# Editing a minibinder against a DUF1492 protein

The target was a DUF1492 domain-containing protein from Eubacteriales.

Target sequence: MPDTRPINEKKYNISKHRFLELKHHCMQYQEWRRELATLTDTVKAIEYGKEGQGSPPQGSATEQLAIKRMELEQKCKTIEQTAIETDAELYQWILEGVTSDYATYRYLRDAKGMPCCKNVYYEQRRRFYWLLSKKI

Starting binder sequence: MEIFRIEKEIDVYVSKFEKLKNDPNFQQEMKEYVAKKEGLDIKTVVLVDEEVMQNLLTFYFESNGKFYILDVFGKDD

Backbone model:
């Protein structure tokens, strides 16, 4: 009779320190979204005004803003795409769960209507971090 | 909402954490620790959720509209 309990099942395992690194990385997502919105407003203000400022330095401040914007966009997109890759049906709840300290399973189920049991959610959350670990 | 993070190290192997997570006596002990550390009335502290992820044991407490996240660290096996 085969043992129905896996002796050493470590699906989606990563080291504790790697997990903590990825967890803290994702907690910055909301900060990056806010910063990205600010940079977008700055670019629109520059484009809309006649010059907006005196003589902007060539290849410096405007280029640095564009580079910063691209970096933040890529960081946010990587997290978002990883959530989708983890589970296309649960990705919105997974994204909130990995980017917000307050978004426990009970919050996601009861306040946000997440349609899965606790075990499924936490397995998908484990899968999320495992997938993210391969991308960054 | 205000969020407070608390860390605690315990002299327990991490392989025991799944059992401790669900142990009512240990849950009460961790609640008392957070209440004492943060100066809370223990009667206002409610355990909201708990998890073990990659050998880190975490308890989530709420008290008077504030959120307290207790990360428990143990000994590696």
């Amino acid at each position: 009779m085969p043992d129905t309990r896996p002796i050493n099942e470590k699906k989606y395992n990563i080291s504790k320190h790697r997990f903590l690194e990825l967890k803290h990385h994702c907690m910055q997502y909301q900060e990056w979204r806010r910063e990205l919105a600010t940079l977008t407003d700055t670019v629109k203000a520059i484009e809309y005004g006649k010059e907006g400022q005196g003589s902007p330095p060539q290849g410096s401040a405007t280029e640095q803003l564009a580079i910063k914007r691209m970096e933040l966009e890529q960081k946010c997109k990587t997290i978002e795409q990883t959530a989708i890759e983890t589970d296309a049906e649960l990705y919105q709840w997974i994204l909130e769960g990995v980017t917000s300290d307050y978004a426990t399973y009970r919050y996601l189920r009861d306040a946000k209507g997440m349609p899965c049991c606790k075990n499924v959610y936490y397995e998908q959350r484990r899968r999320f971090y495992w997938l993210l670990s391969k991308k960054i | 909402m205000e969020i407070f993070r608390i860390e605690k190290e315990i002299d327990v192997y991490v392989s025991k954490f799944e059992k401790l997570k669900n142990d009512p006596n240990f849950q009460q002990e961790m609640k008392e620790y957070v209440a004492k550390k943060e100066g809370l009335d223990i009667k206002t502290v409610v355990l909201v959720d708990e998890e073990v992820m990659q050998n880190l044991l975490t308890f989530y407490f709420e008290s008077n509209g504030k959120f307290y996240i207790l990360d428990v660290f143990g000994k590696d096996d």

All structures and binding changes described here were predicted by computation, not observed in experiments.

## Step 1. Arg5His and Met53Asp

For Arg5His and Met53Asp, the predicted consequence was improved binding, and both were carried forward. Binder Arg5 had formed a salt bridge with target Asp101 but lay near the positive target Lys23. His5 hydrogen-bonded to Asp101 without that like-charge pairing. Binder Asp53 stayed against target Phe19 and traded methionine's other packing for a salt bridge with target Arg125. Either edit could have supplied the gain.

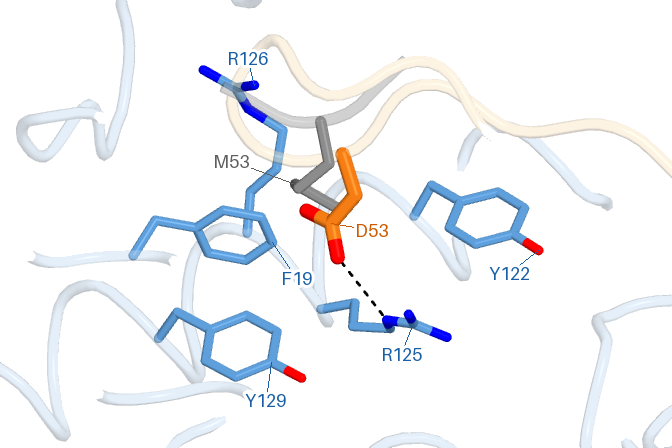
Met53Asp, with the old side chain in gray, the new in orange and target residues, including Phe19 and Arg125, in blue. Each close-up shows one of several predicted models, with close polar atoms joined by dashes; a bond that most other predictions lack is treated as absent in the text.

## Step 2. Asp53Met and Gln54Phe

The pair Asp53Met and Gln54Phe outperformed the best design so far in predicted binding and was kept. The restored methionine lay against target Phe19, Tyr122, Arg125, Arg126 and Tyr129. In the adjoining binder loop, Phe54 gave up glutamine's hydrogen bonds to the target backbone but touched target Tyr12, Ile14, Phe19, Arg126 and Tyr129. Fuller coverage of this aromatic-rich patch probably helped, though neither edit was tested alone.

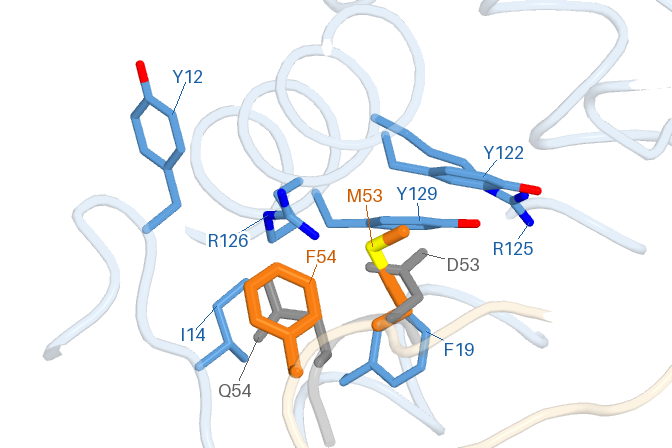
Gln54Phe and Asp53Met among target Ile14, Phe19, Arg126 and Tyr129.

## Step 3. Asp49Thr and Val52Ser

The main point about Asp49Thr and Val52Ser was that they greatly weakened the predicted interaction. On the binder's second strand, Asp49 had hydrogen-bonded to the backbone of target Tyr105 and Arg106 and paired with target Lys118, while Val52 only grazed target Arg126. The variant could not be placed reliably, so blaming the lost carboxylate remained an inference.

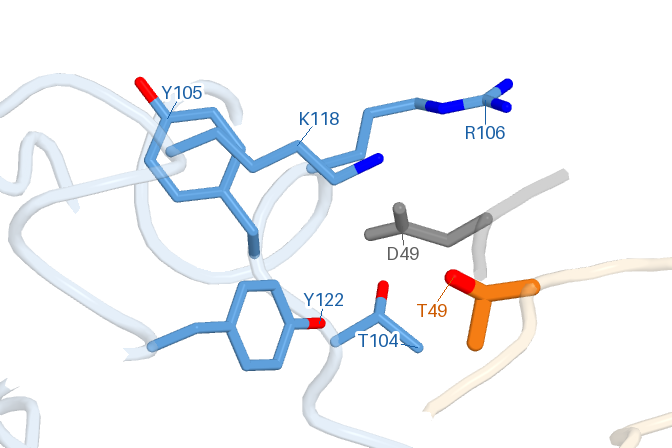
Asp49Thr beside target Tyr105, Arg106 and Lys118.

## Step 4. Met53Ala and Asn55Gly

With Met53Ala and Asn55Gly, predicted affinity stayed about where it was, and neither edit was kept. Binder Ala53 still reached target Phe19 and Arg126 but lost methionine's other contacts, and Gly55 retained little of asparagine's contact with target Lys16. A long side chain at position 53 appeared dispensable, although new contacts between binder Asp49 and target Tyr122 may have compensated.

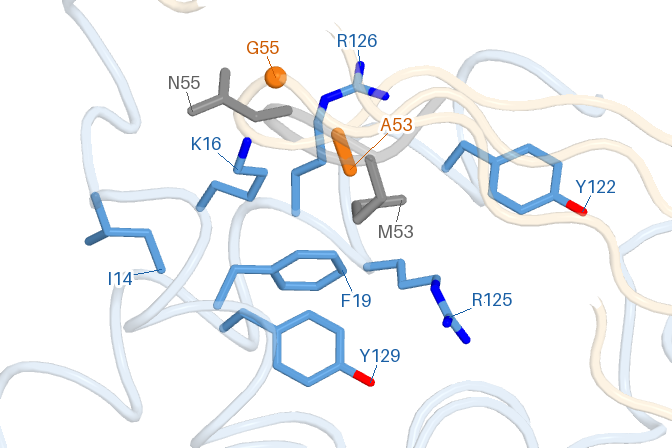
Met53Ala and Asn55Gly near target Lys16, Phe19 and Arg126.

## Step 5. Asp49Val

For Asp49Val, the computed result was much worse binding. Valine still rested on target Thr104, but the hydrogen bonds to the target backbone and the salt bridge with target Lys118 disappeared. Binder Val48, Glu50 and Glu51 also lost hydrogen bonds. This single edit suggested that the carboxylate anchored the surrounding strand.

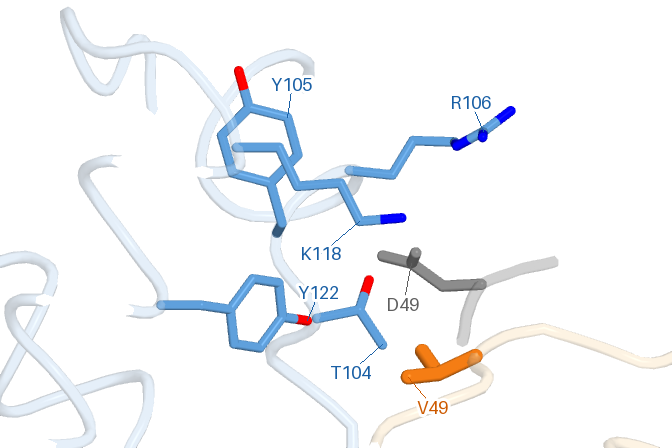
Asp49Val with target Thr104, Tyr105, Arg106 and Lys118.

## Step 6. Leu47Glu

Leu47Glu roughly matched the best design so far in predicted binding and was not retained. At this second-strand position, leucine and glutamate alike only brushed target Arg106. The added acid formed no salt bridge, so the site was probably too peripheral for its charge to matter.

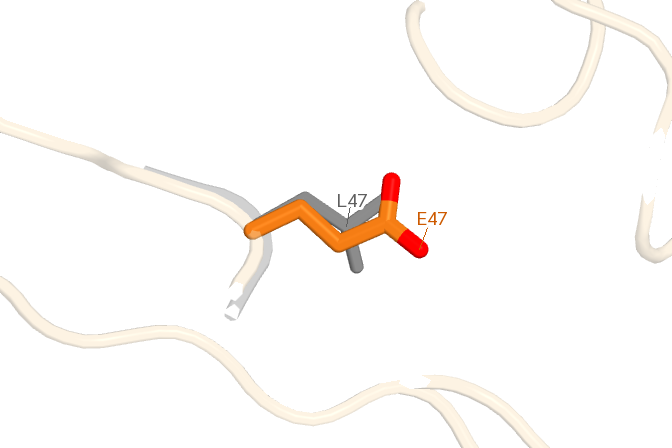
Leu47Glu, with no target residue close enough to be drawn.

## Step 7. Leu56Val

What mattered about Leu56Val was that it strengthened the modelled interaction, so it was carried forward. On the binder's third strand, leucine had contacted target Phe19, whereas valine touched both Phe19 and target Lys16. Binder Asp49 gained a hydrogen bond to target Tyr122, while binder Met53 and Asn55 lost some packing. Valine is smaller and well suited to strands, and may have let the sheet settle more comfortably.

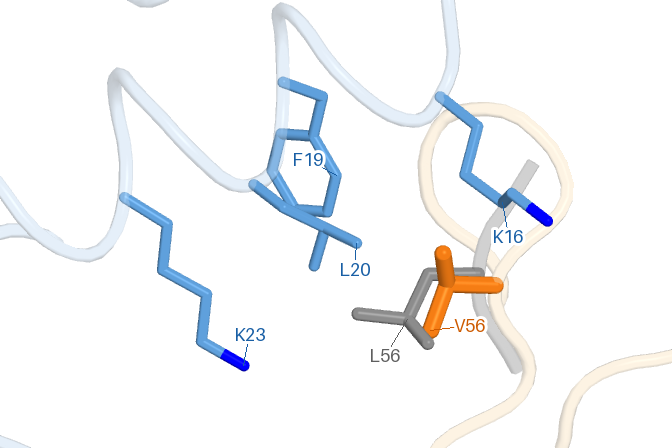
Leu56Val facing target Lys16, Phe19, Leu20 and Lys23.

## Step 8. Asp49Lys and Phe54Ser

With Asp49Lys and Phe54Ser, predicted affinity fell sharply. No dependable structure of the complex emerged, leaving only the earlier contacts as a guide. Lysine put a positive charge where an acid had paired with target Lys118, and serine removed the ring that had covered target Ile14, Phe19 and Tyr129. Both were plausible causes.

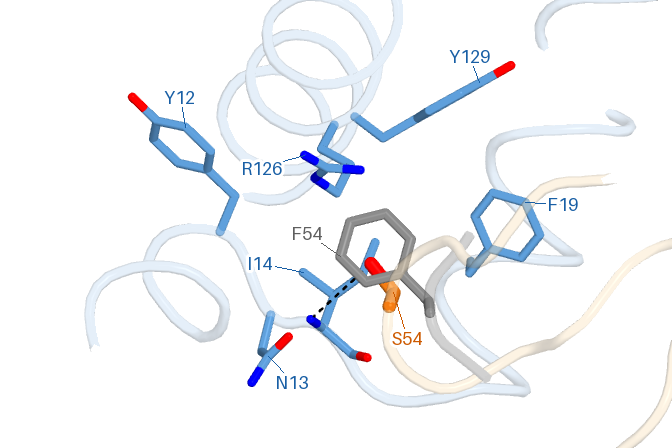
Phe54Ser near target Ile14, Phe19, Arg126 and Tyr129.

## Step 9. Asp49Glu

The predicted consequence of Asp49Glu was better binding, and the edit was kept. Glutamate preserved the hydrogen bonds to target Tyr122 and to the backbone of target Tyr105 and Arg106. Its longer chain also packed against target Tyr105, Lys118 and Tyr122. That fit apparently outweighed losing the salt bridge to Lys118, along with binder Glu51's polar contacts to target Tyr122 and Arg125.

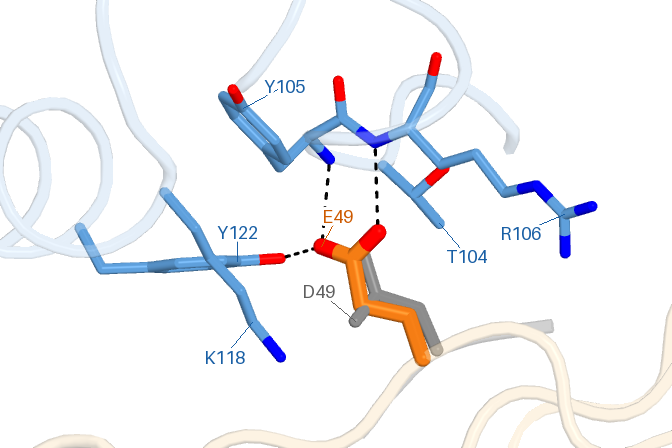
Asp49Glu among target Tyr105, Arg106, Lys118 and Tyr122.

## Step 10. Ile69Pro and Phe73Glu

The pair Ile69Pro and Phe73Glu fell far short of the best design so far in predicted binding. The contacts did not explain this: binder Pro69 still touched target Asp101, and binder Glu73 stayed against target Leu20 while gaining a salt bridge to target Lys16. Both sat in the fourth strand, where proline, lacking a backbone NH, may have disturbed the sheet.

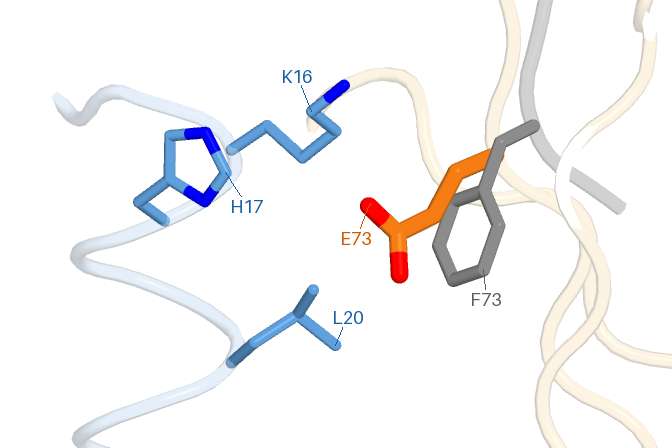
Phe73Glu beside target Lys16, His17 and Leu20.

## Step 11. Glu49Gln and Phe54Arg

The key fact about Glu49Gln and Phe54Arg was a much weaker predicted interaction. The variant's position on the target was uncertain. Glutamine kept glutamate's shape without its charge, while arginine put a positive group where phenylalanine had lain against target Phe19 and Arg126. Weaker anchoring, charge repulsion or both could have been responsible.

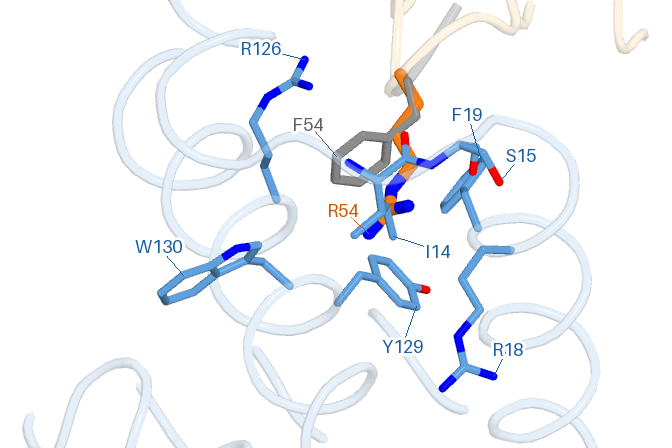
Phe54Arg, laid onto the earlier design's pose, near target Ile14, Phe19 and Arg126.

## Step 12. Glu18Phe and Glu49Met

With Glu18Phe and Glu49Met, computed affinity dropped steeply. Binder Met49 preserved glutamate's packing but none of its hydrogen bonds. In the binder's first helix, Phe18 reached target Arg5 and Pro6 from a position that had made no lasting contact. The edits were not separated, but filling the space at position 49 seemed insufficient.

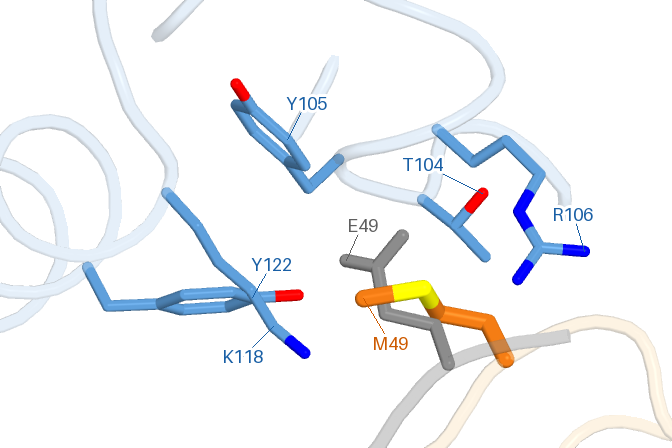
Glu49Met with target Thr104, Tyr105, Lys118 and Tyr122.

## Step 13. Glu49Tyr and Phe54Tyr

For Glu49Tyr and Phe54Tyr, the modelled result was far poorer binding. Binder Tyr49 packed broadly and hydrogen-bonded to target Tyr122, but lost the bonds to the target backbone, and binder Glu50 lost its hold on target Lys118. Binder Tyr54 kept phenylalanine's contacts and added hydrogen bonds to the backbone of target Tyr12 and Arg126. This made position 49 the likelier cause, without clearing Tyr54.

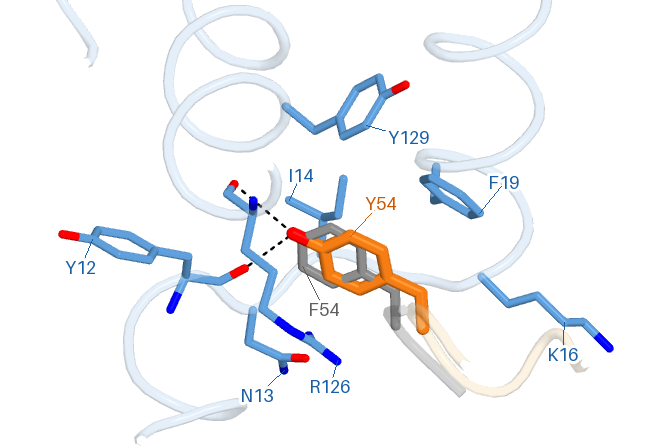
Phe54Tyr among target Tyr12, Phe19, Arg126 and Tyr129.

## Step 14. Ser15Ala and Glu51Arg

Ser15Ala with Glu51Arg was predicted to underperform the best design so far by a wide margin. Position 15, in the binder's first helix, had no persistent target contact before or after. Binder Arg51 still leaned on target Tyr122 but brought its positive charge near target Lys23 and Arg125, making repulsion a likely explanation.

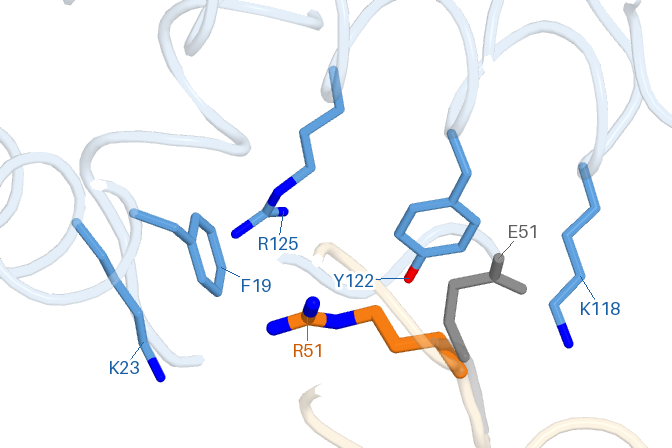
Glu51Arg near target Lys23, Tyr122 and Arg125.

## Step 15. Asp77Trp

The point to note about Asp77Trp was that it left the predicted interaction essentially alone, and it was not kept. Neither side chain at the binder's C-terminus held a stable contact with the target. A large aromatic ring presumably offered little without a surface to settle on.

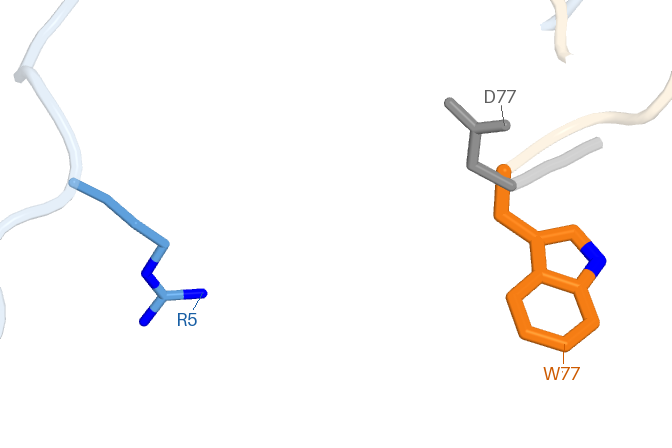
Asp77Trp with target Arg5.

## Step 16. Met53Asp and Phe67Tyr

With Met53Asp and Phe67Tyr, expected affinity fell greatly. Binder Asp53 formed salt bridges with target Arg125 and Arg126, while neighbouring Phe54 lost touch with target Asn13. On the binder's fourth strand, Tyr67 kept phenylalanine's contact with target Tyr102 but not with Thr104. Met53Asp had accompanied a gain in step 1, so the cost may have come from Tyr67 or from aspartate's changed surroundings.

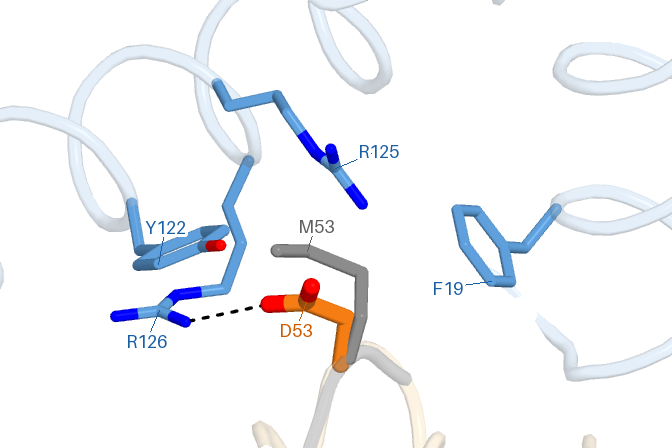
Met53Asp beside target Phe19, Tyr122, Arg125 and Arg126.

## The best design overall

The design from step 9 ranked highest, with predicted binding far better than the start's. It carried Arg5His, Asp49Glu, Gln54Phe and Leu56Val, and its interface was modelled with confidence.

Final binder sequence: MEIFHIEKEIDVYVSKFEKLKNDPNFQQEMKEYVAKKEGLDIKTVVLVEEEVMFNVLTFYFESNGKFYILDVFGKDD

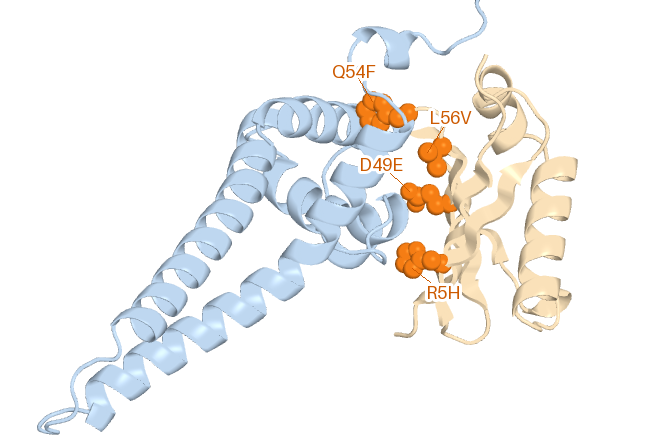
The whole final complex, with the target pale blue, the binder pale orange and side chains that differ from the start as orange spheres.

## What this target wants from a binder

The predictions most clearly favored an acid at binder position 49, glutamate above aspartate, hydrogen-bonded to the backbone of target Tyr105 and Arg106. Every variant without it fared far worse, although only valine was tested alone.

Around target Phe19, they favored hydrophobic packing from binder Phe54 and a compact Val56, with methionine at 53, where alanine also seemed tolerated. Supporting contacts joined binder His5 and Ile69 to target Asp101, binder Phe67 to target Tyr102 and Thr104, and binder Phe73 to target Leu20. Binder Glu50 and Asp71 paired with target Lys118 and Lys23, respectively.

Paired edits argued more tentatively against positive charges at binder positions 49, 51 and 54 on this basic surface, a small polar residue at 54, and proline in the fourth strand.